The target is a TetR/AcrR family transcriptional regulator C-terminal domain-containing protein from Actinomycetes.

Target sequence: MVDAALELTREHGLDGWTIRQLATVLGTWPNTVAHHVGDREDVVAAVVQRVVATMPNPSPELGWQEWFRELLLSGRDVIGRYPGVARRLARDGATVPAALPIMDRGIGLLVSAGFGDRAPLAYGVLLNSAVLLIALDDDRRLVGPSAGEAATALMEMAAPAGAGTGWASLQPWLRASATDSGAVADALYRYTIESVLAGLQADLETMRPH

Starting minibinder sequence: MTLEELEQELRKNIDEYFDENGPDTAKPKLDALMAKFMFKRQRYLEDNPGASEEESQKFVDRIFAEFLAEAARRAQ

Structure prediction before any mutation:
Amino acid sequence: MVDAALELTREHGLDGWTIRQLATVLGTWPNTVAHHVGDREDVVAAVVQRVVATMPNPSPELGWQEWFRELLLSGRDVIGRYPGVARRLARDGATVPAALPIMDRGIGLLVSAGFGDRAPLAYGVLLNSAVLLIALDDDRRLVGPSAGEAATALMEMAAPAGAGTGWASLQPWLRASATDSGAVADALYRYTIESVLAGLQADLETMRPH
Amino acid sequence: MTLEELEQELRKNIDEYFDENGPDTAKPKLDALMAKFMFKRQRYLEDNPGASEEESQKFVDRIFAEFLAEAARRAQ
């Protein structure tokens, strides 16, 4: 059941398949599936749970920055394989059982680092920044326009009269995105994660009395 | 923790579940049991750095499926 729904999700996105399609893959009737598994939302919840359960398990010996770096950079591939899962995690992440050990370890590392009662907020900033960027990538794959199509459209607009340094600085990134939007999306994701980690480190240094 | 010890802990959680809830499988109760399974699996993965996240999850899912089948039998 869940394995078939995982495959449908990989191909069509989390919201892109029906109980009828699932019954077809399983070689059974739609009424039989509905009687055995509950509604579509129960299957969706099971898919999200299974995806999160296969997230990387960074070493407990790592410091908090490297632990989150490993989790979020490697975890992007796991979550991103199943379009729509990231959006659901942004909404419901705290209620997914497989997410709870991740949250416990991550918040625990932040407490030990000295974030105190801000540790859950720091965790939230790290996870939401990552998960929302993955959700944006999912949307672009499922609905379009792709990031490359958007970049091409923007370059085809004539340079505005009075365009300055911002427009000029953007052009190499638009060309790169039109050629390889995946590489540009990857660069943005990595830059975002590193920027959040650096900002949290700076915040931590204002909290530590010596 | 070894894989055998993980299995023993999961089956202990199942026994405790039936003692507390009987065969009632309302979604919040199922989620609570799976949360316990996820914490035990996490400890197993930490104790066994070479262990596969995917294979350990398949193992846990098999035991959870056995629990669901047993709960269904008790509900009849």

All structures and outcomes described here are computed predictions, not measurements, and real binding may differ.

The first mutant, Arg41His, alters a residue in binder helix 2 that hydrogen bonds to the backbone of target Ala53. Relative to the starting design, which serves as the reference, the mutation is predicted to be highly unfavorable for binding. No reliable bound arrangement emerges, perhaps because histidine is too short to reach the backbone as arginine does.

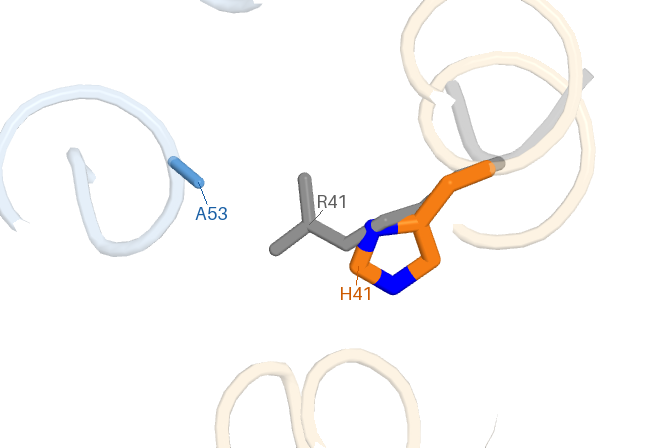
Arg41His overlaid on the reference pose near target Ala53, with the old side chain in gray, the new one in orange and target residues in blue. These views use one predicted model apiece and draw its polar contacts as dashes; the text goes by what most predictions agree on, which may be fewer bonds.

Asp61Trp replaces an aspartate in binder helix 3 that forms a salt bridge with target Arg50. In the prediction it appears severely detrimental to binding, and the binder cannot be placed with confidence. Tryptophan removes the negative charge and adds a bulky ring, either of which could disturb the pairing.

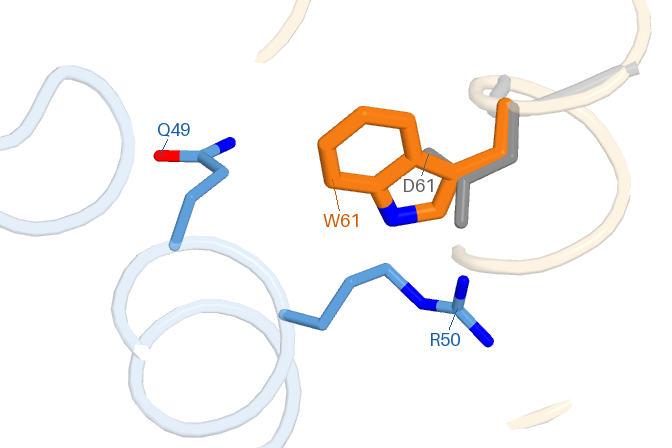
Asp61Trp overlaid on the reference pose, with target Gln49 and Arg50.

Ala35Ile enlarges a helix 2 residue that only grazes target Pro97 and Leu100. With this mutation, predicted binding comes out far weaker than for the reference. The complex is too uncertain to assign contacts, but a branched side chain may hold the helix away from a surface that alanine lets it approach.

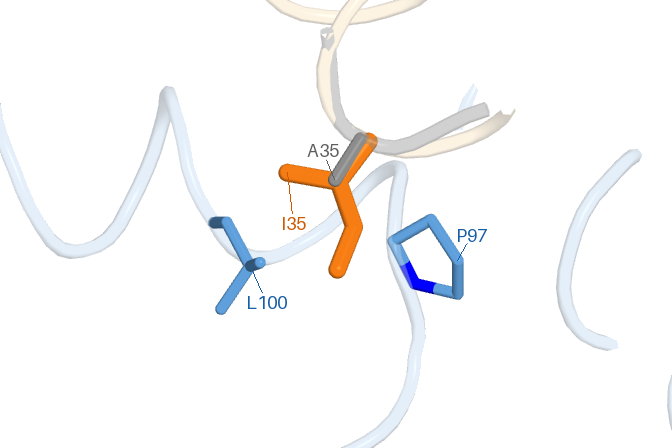
Ala35Ile superimposed on the reference pose, with target Pro97 and Leu100.

Ala35Val makes a smaller addition at the same alanine, beside target Pro97 and Leu100. Carrying it, the binder is expected to bind much worse than the reference, again without a dependable pose. Both replacements branch at the beta carbon and suit helices less well than alanine, so crowding and helix destabilization are both plausible.

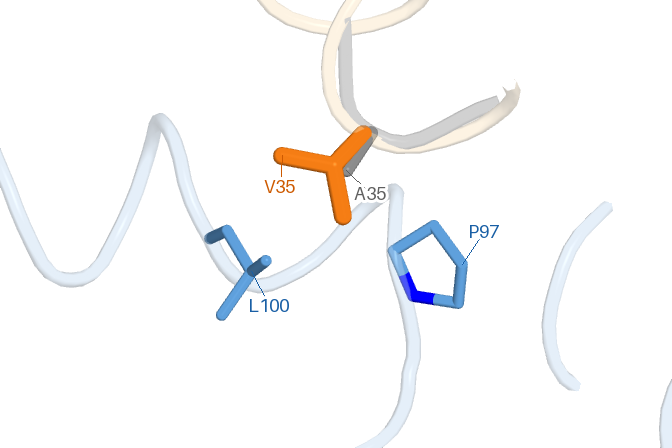
Ala35Val superimposed on the reference pose, with target Pro97 and Leu100.

Asp61Glu lengthens the acidic partner of target Arg50 by one methylene group. The mutation is computed to be very unfavorable for binding, and the docking becomes uncertain. Since the charge is preserved, the reach or flexibility of the side chain seems to matter in this background.

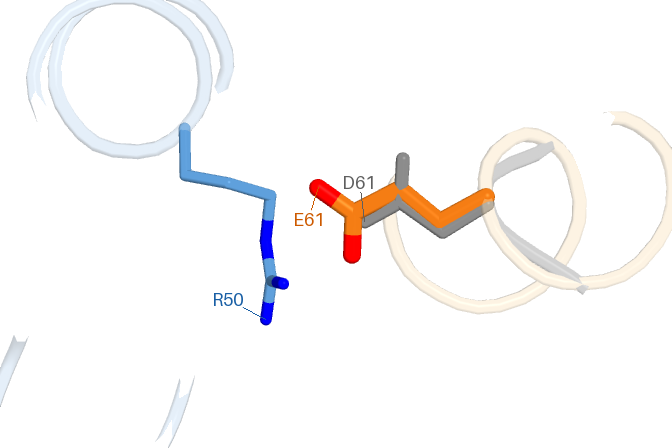
Asp61Glu laid onto the reference pose beside target Arg50.

Glu46His changes the helix 2 glutamate that forms a salt bridge with target Arg105. It appears strongly detrimental to modelled binding, with no trustworthy complex. Histidine is mostly uncharged at neutral pH and probably cannot stand in for a carboxylate opposite arginine.

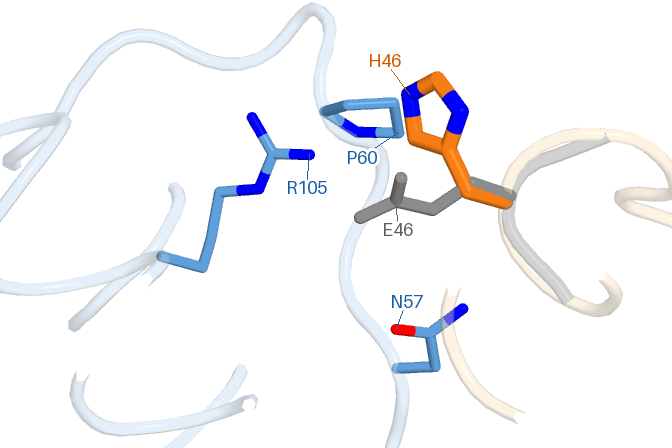
Glu46His laid onto the reference pose, with target Asn57, Pro60 and Arg105.

Arg41Leu puts a hydrophobic residue in place of the hydrogen bond donor to the target Ala53 backbone. With leucine, computed binding comes out much weaker than for the reference, and the binder's position is unresolved. A leucine side chain cannot donate a hydrogen bond, which suggests that loss of this bond underlies both this result and that for histidine.

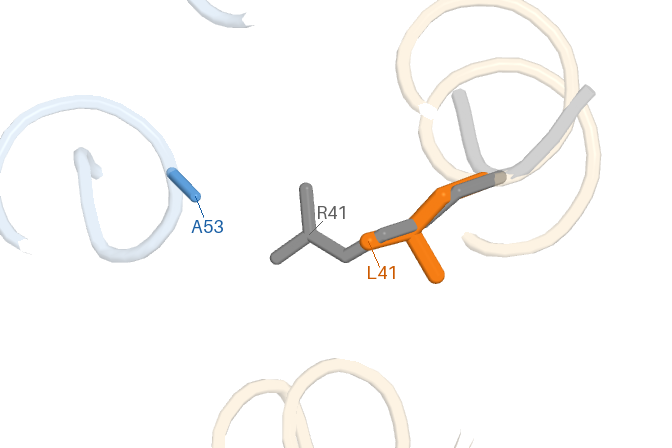
Arg41Leu overlaid on the reference pose near target Ala53.

Glu53Met alters a binder helix 3 residue that lightly brushes the target from Ala53 to Asn57. Carrying methionine, the binder is predicted to bind better than the reference. Binder Met53 rests against Asn57 in a target loop, where a flexible, uncharged side chain is probably easier to bury than a carboxylate with no salt bridge. This mutant becomes the reference.

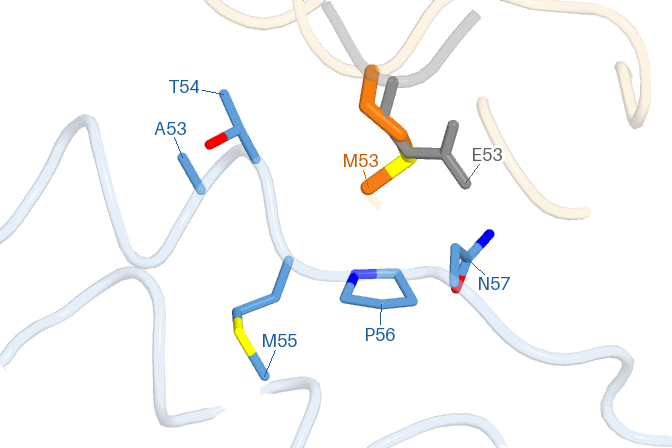
Glu53Met with target Ala53, Thr54, Met55, Pro56 and Asn57.

Asp61Glu is now made alongside Met53, again replacing the aspartate paired with target Arg50. Here it is predicted to be neutral for binding and is not retained. Glu61 keeps the salt bridge and also lies against Arg50, as does binder Gln57. Binder Lys58 gains a salt bridge to target Asp3, while binder Glu54 comes near that same negative charge, so gains and repulsion may cancel. The contrast with the earlier Asp61Glu mutant suggests that Met53 helps the interface tolerate the longer acid.

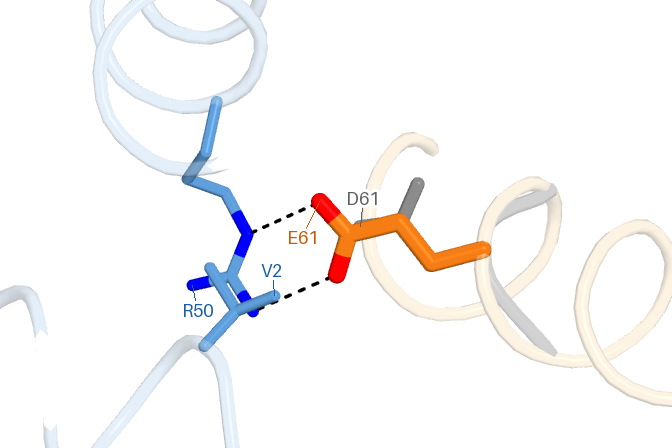
Asp61Glu with target Val2 and Arg50.

Met34Ile changes a helix 2 residue that sits against target Pro97. The mutation appears detrimental to predicted binding. Ile34 still touches Pro97, but binder Met38, one turn along, no longer does. The stiffer, branched side chain may shift how the helix settles over the proline.

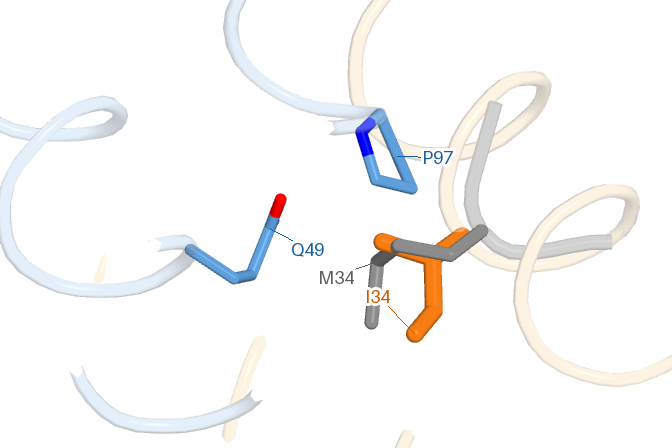
Met34Ile with target Gln49 and Pro97.

Asp61Ser exchanges the carboxylate that pairs with target Arg50 for a small hydroxyl group. With serine, modelled binding comes out far weaker than for the reference, and no pose is well supported. Since glutamate is tolerated in this same background, the missing charge is the likely cause.

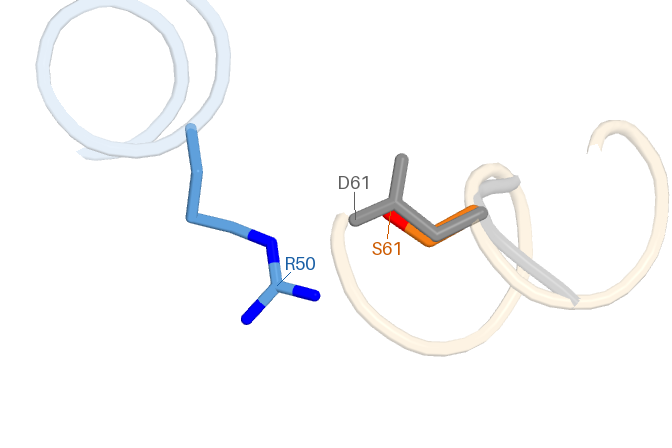
Asp61Ser superimposed on the reference pose beside target Arg50.

Arg41Ser shortens the side chain that reaches the backbone of target Ala53. Carrying it, the binder is expected to bind far worse than the reference. Ser41 makes no lasting contact with the target, and the neighboring binder Gln42 loses its hydrogen bond to target Asn57. Arginine may therefore also steady this part of helix 2, through a combination of length and hydrogen bonding that histidine, leucine and serine all lack.

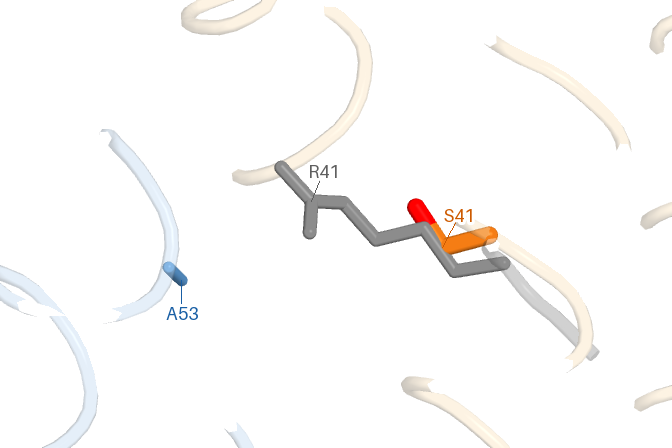
Arg41Ser with target Ala53.

Lys27Gln neutralizes a helix 2 lysine in only marginal contact with target Ala45. The mutation is predicted to be highly unfavorable for binding and leaves the complex poorly defined. So slight a contact does not explain the result, although a longer-range attraction to target Asp42 is conceivable.

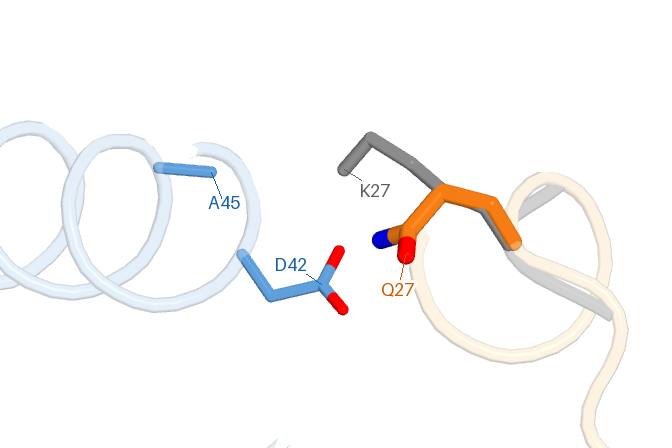
Lys27Gln overlaid on the reference pose, with target Asp42 and Ala45.

Phe39Arg replaces the helix 2 aromatic ring that lies against target Leu100, Pro101 and Asp104. It appears detrimental to computed binding. Arg39 forms no persistent contact, even with the acidic Asp104, although binder Met53 gains one with target Thr54. This patch seems to need nonpolar packing more than a complementary charge.

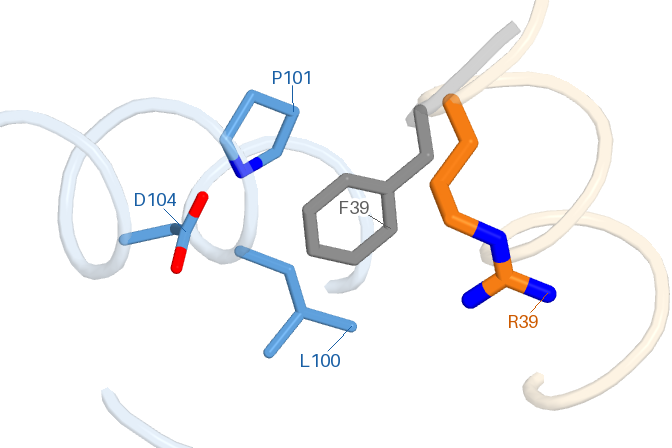
Phe39Arg with target Leu100, Pro101 and Asp104.

Glu46Asp shortens the acidic side chain paired with target Arg105. With aspartate, predicted binding comes out stronger than for the reference. The salt bridge persists, so the contacts alone do not account for the gain, though a shorter side chain may give up less freedom on pairing. The mutant, which carries Glu46Asp+Glu53Met, becomes the reference.

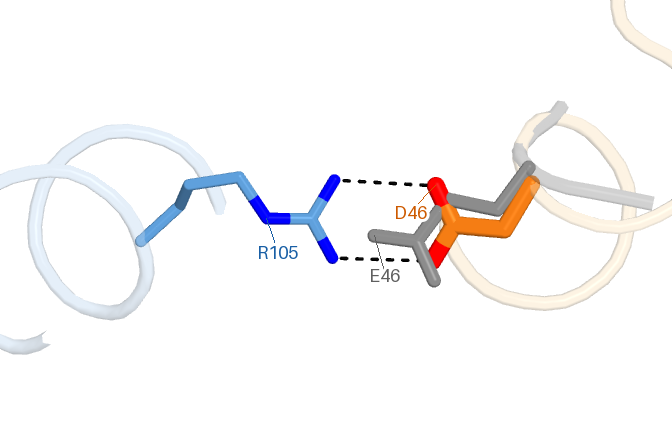
Glu46Asp with target Arg105.

Leu30Arg places a positive charge at a helix 2 position where leucine has no consistent contact with the target. Carrying it, the binder is computed to bind better than the reference. Arg30 forms a salt bridge with target Asp42, and the benefit probably comes from extending the interface to this acidic residue. The mutation is added to the reference.

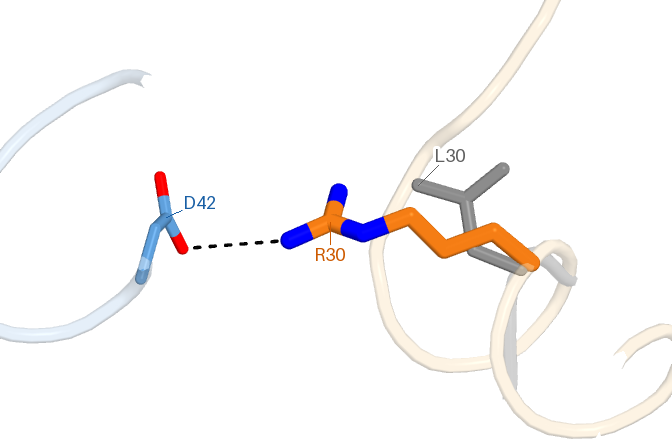
Leu30Arg with target Asp42.

Phe39Trp enlarges the ring that covers target Leu100, Pro101 and Asp104. The mutation is predicted to be neutral for binding. Trp39 touches the same residues, which suggests that the patch accepts either aromatic side chain but gains little from the extra bulk. The reference keeps Phe39.

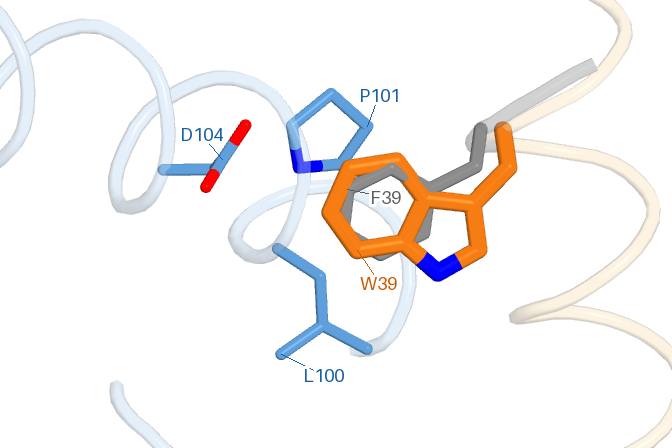
Phe39Trp with target Leu100, Pro101 and Asp104.

The best design of the series is Leu30Arg+Glu46Asp+Glu53Met. It is predicted to bind far better than the starting design, and its interface is modelled with confidence.

Final minibinder sequence: MTLEELEQELRKNIDEYFDENGPDTAKPKRDALMAKFMFKRQRYLDDNPGASMEESQKFVDRIFAEFLAEAARRAQ

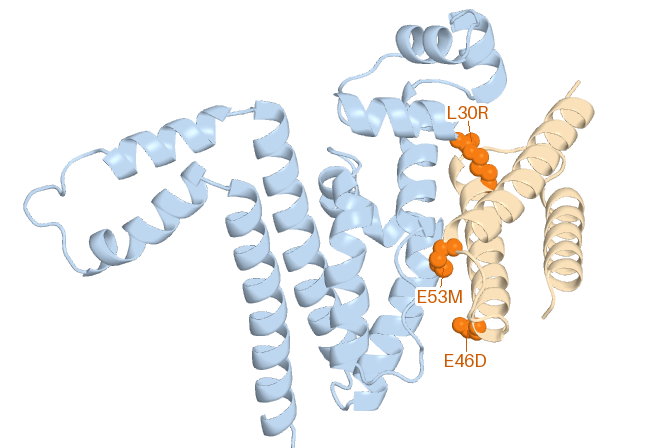
The final complex, with the target in pale blue, the binder in pale orange and the side chains that differ from the starting design as orange spheres.

Against this target, the predictions favor a binder that covers the nonpolar patch of target Pro97, Ala98, Leu100 and Pro101 with one face of a helix. Binder Met34, Met38 and Phe39 supply much of this packing, with Asp31 also resting on Pro97. Methionine is preferred to isoleucine at position 34, position 39 takes phenylalanine or tryptophan in preference to arginine, and position 35 is best left as alanine, avoiding beta-branched residues.

Along the target stretch from Ala53 to Asn57, the predictions favor hydrogen bonds supported by uncharged packing. Binder Arg41 reaches the Ala53 backbone, Gln42 bonds to Asn57, and binder Met53 and Gln57 lie against target Asn57 and Ala53, respectively. Shorter or nonpolar replacements for Arg41 are to be avoided.

Around these contacts, the favored binder answers target charges with opposite ones: Arg30 for target Asp42, Asp46 for target Arg105 and Asp61 for target Arg50. Uncharged replacements for either acid are predicted to be very costly, and aspartate does as well as or better than glutamate at both positions. Binder Lys27 is also best retained since, like Ala35, it matters far more to predicted binding than its light contact with the target would suggest.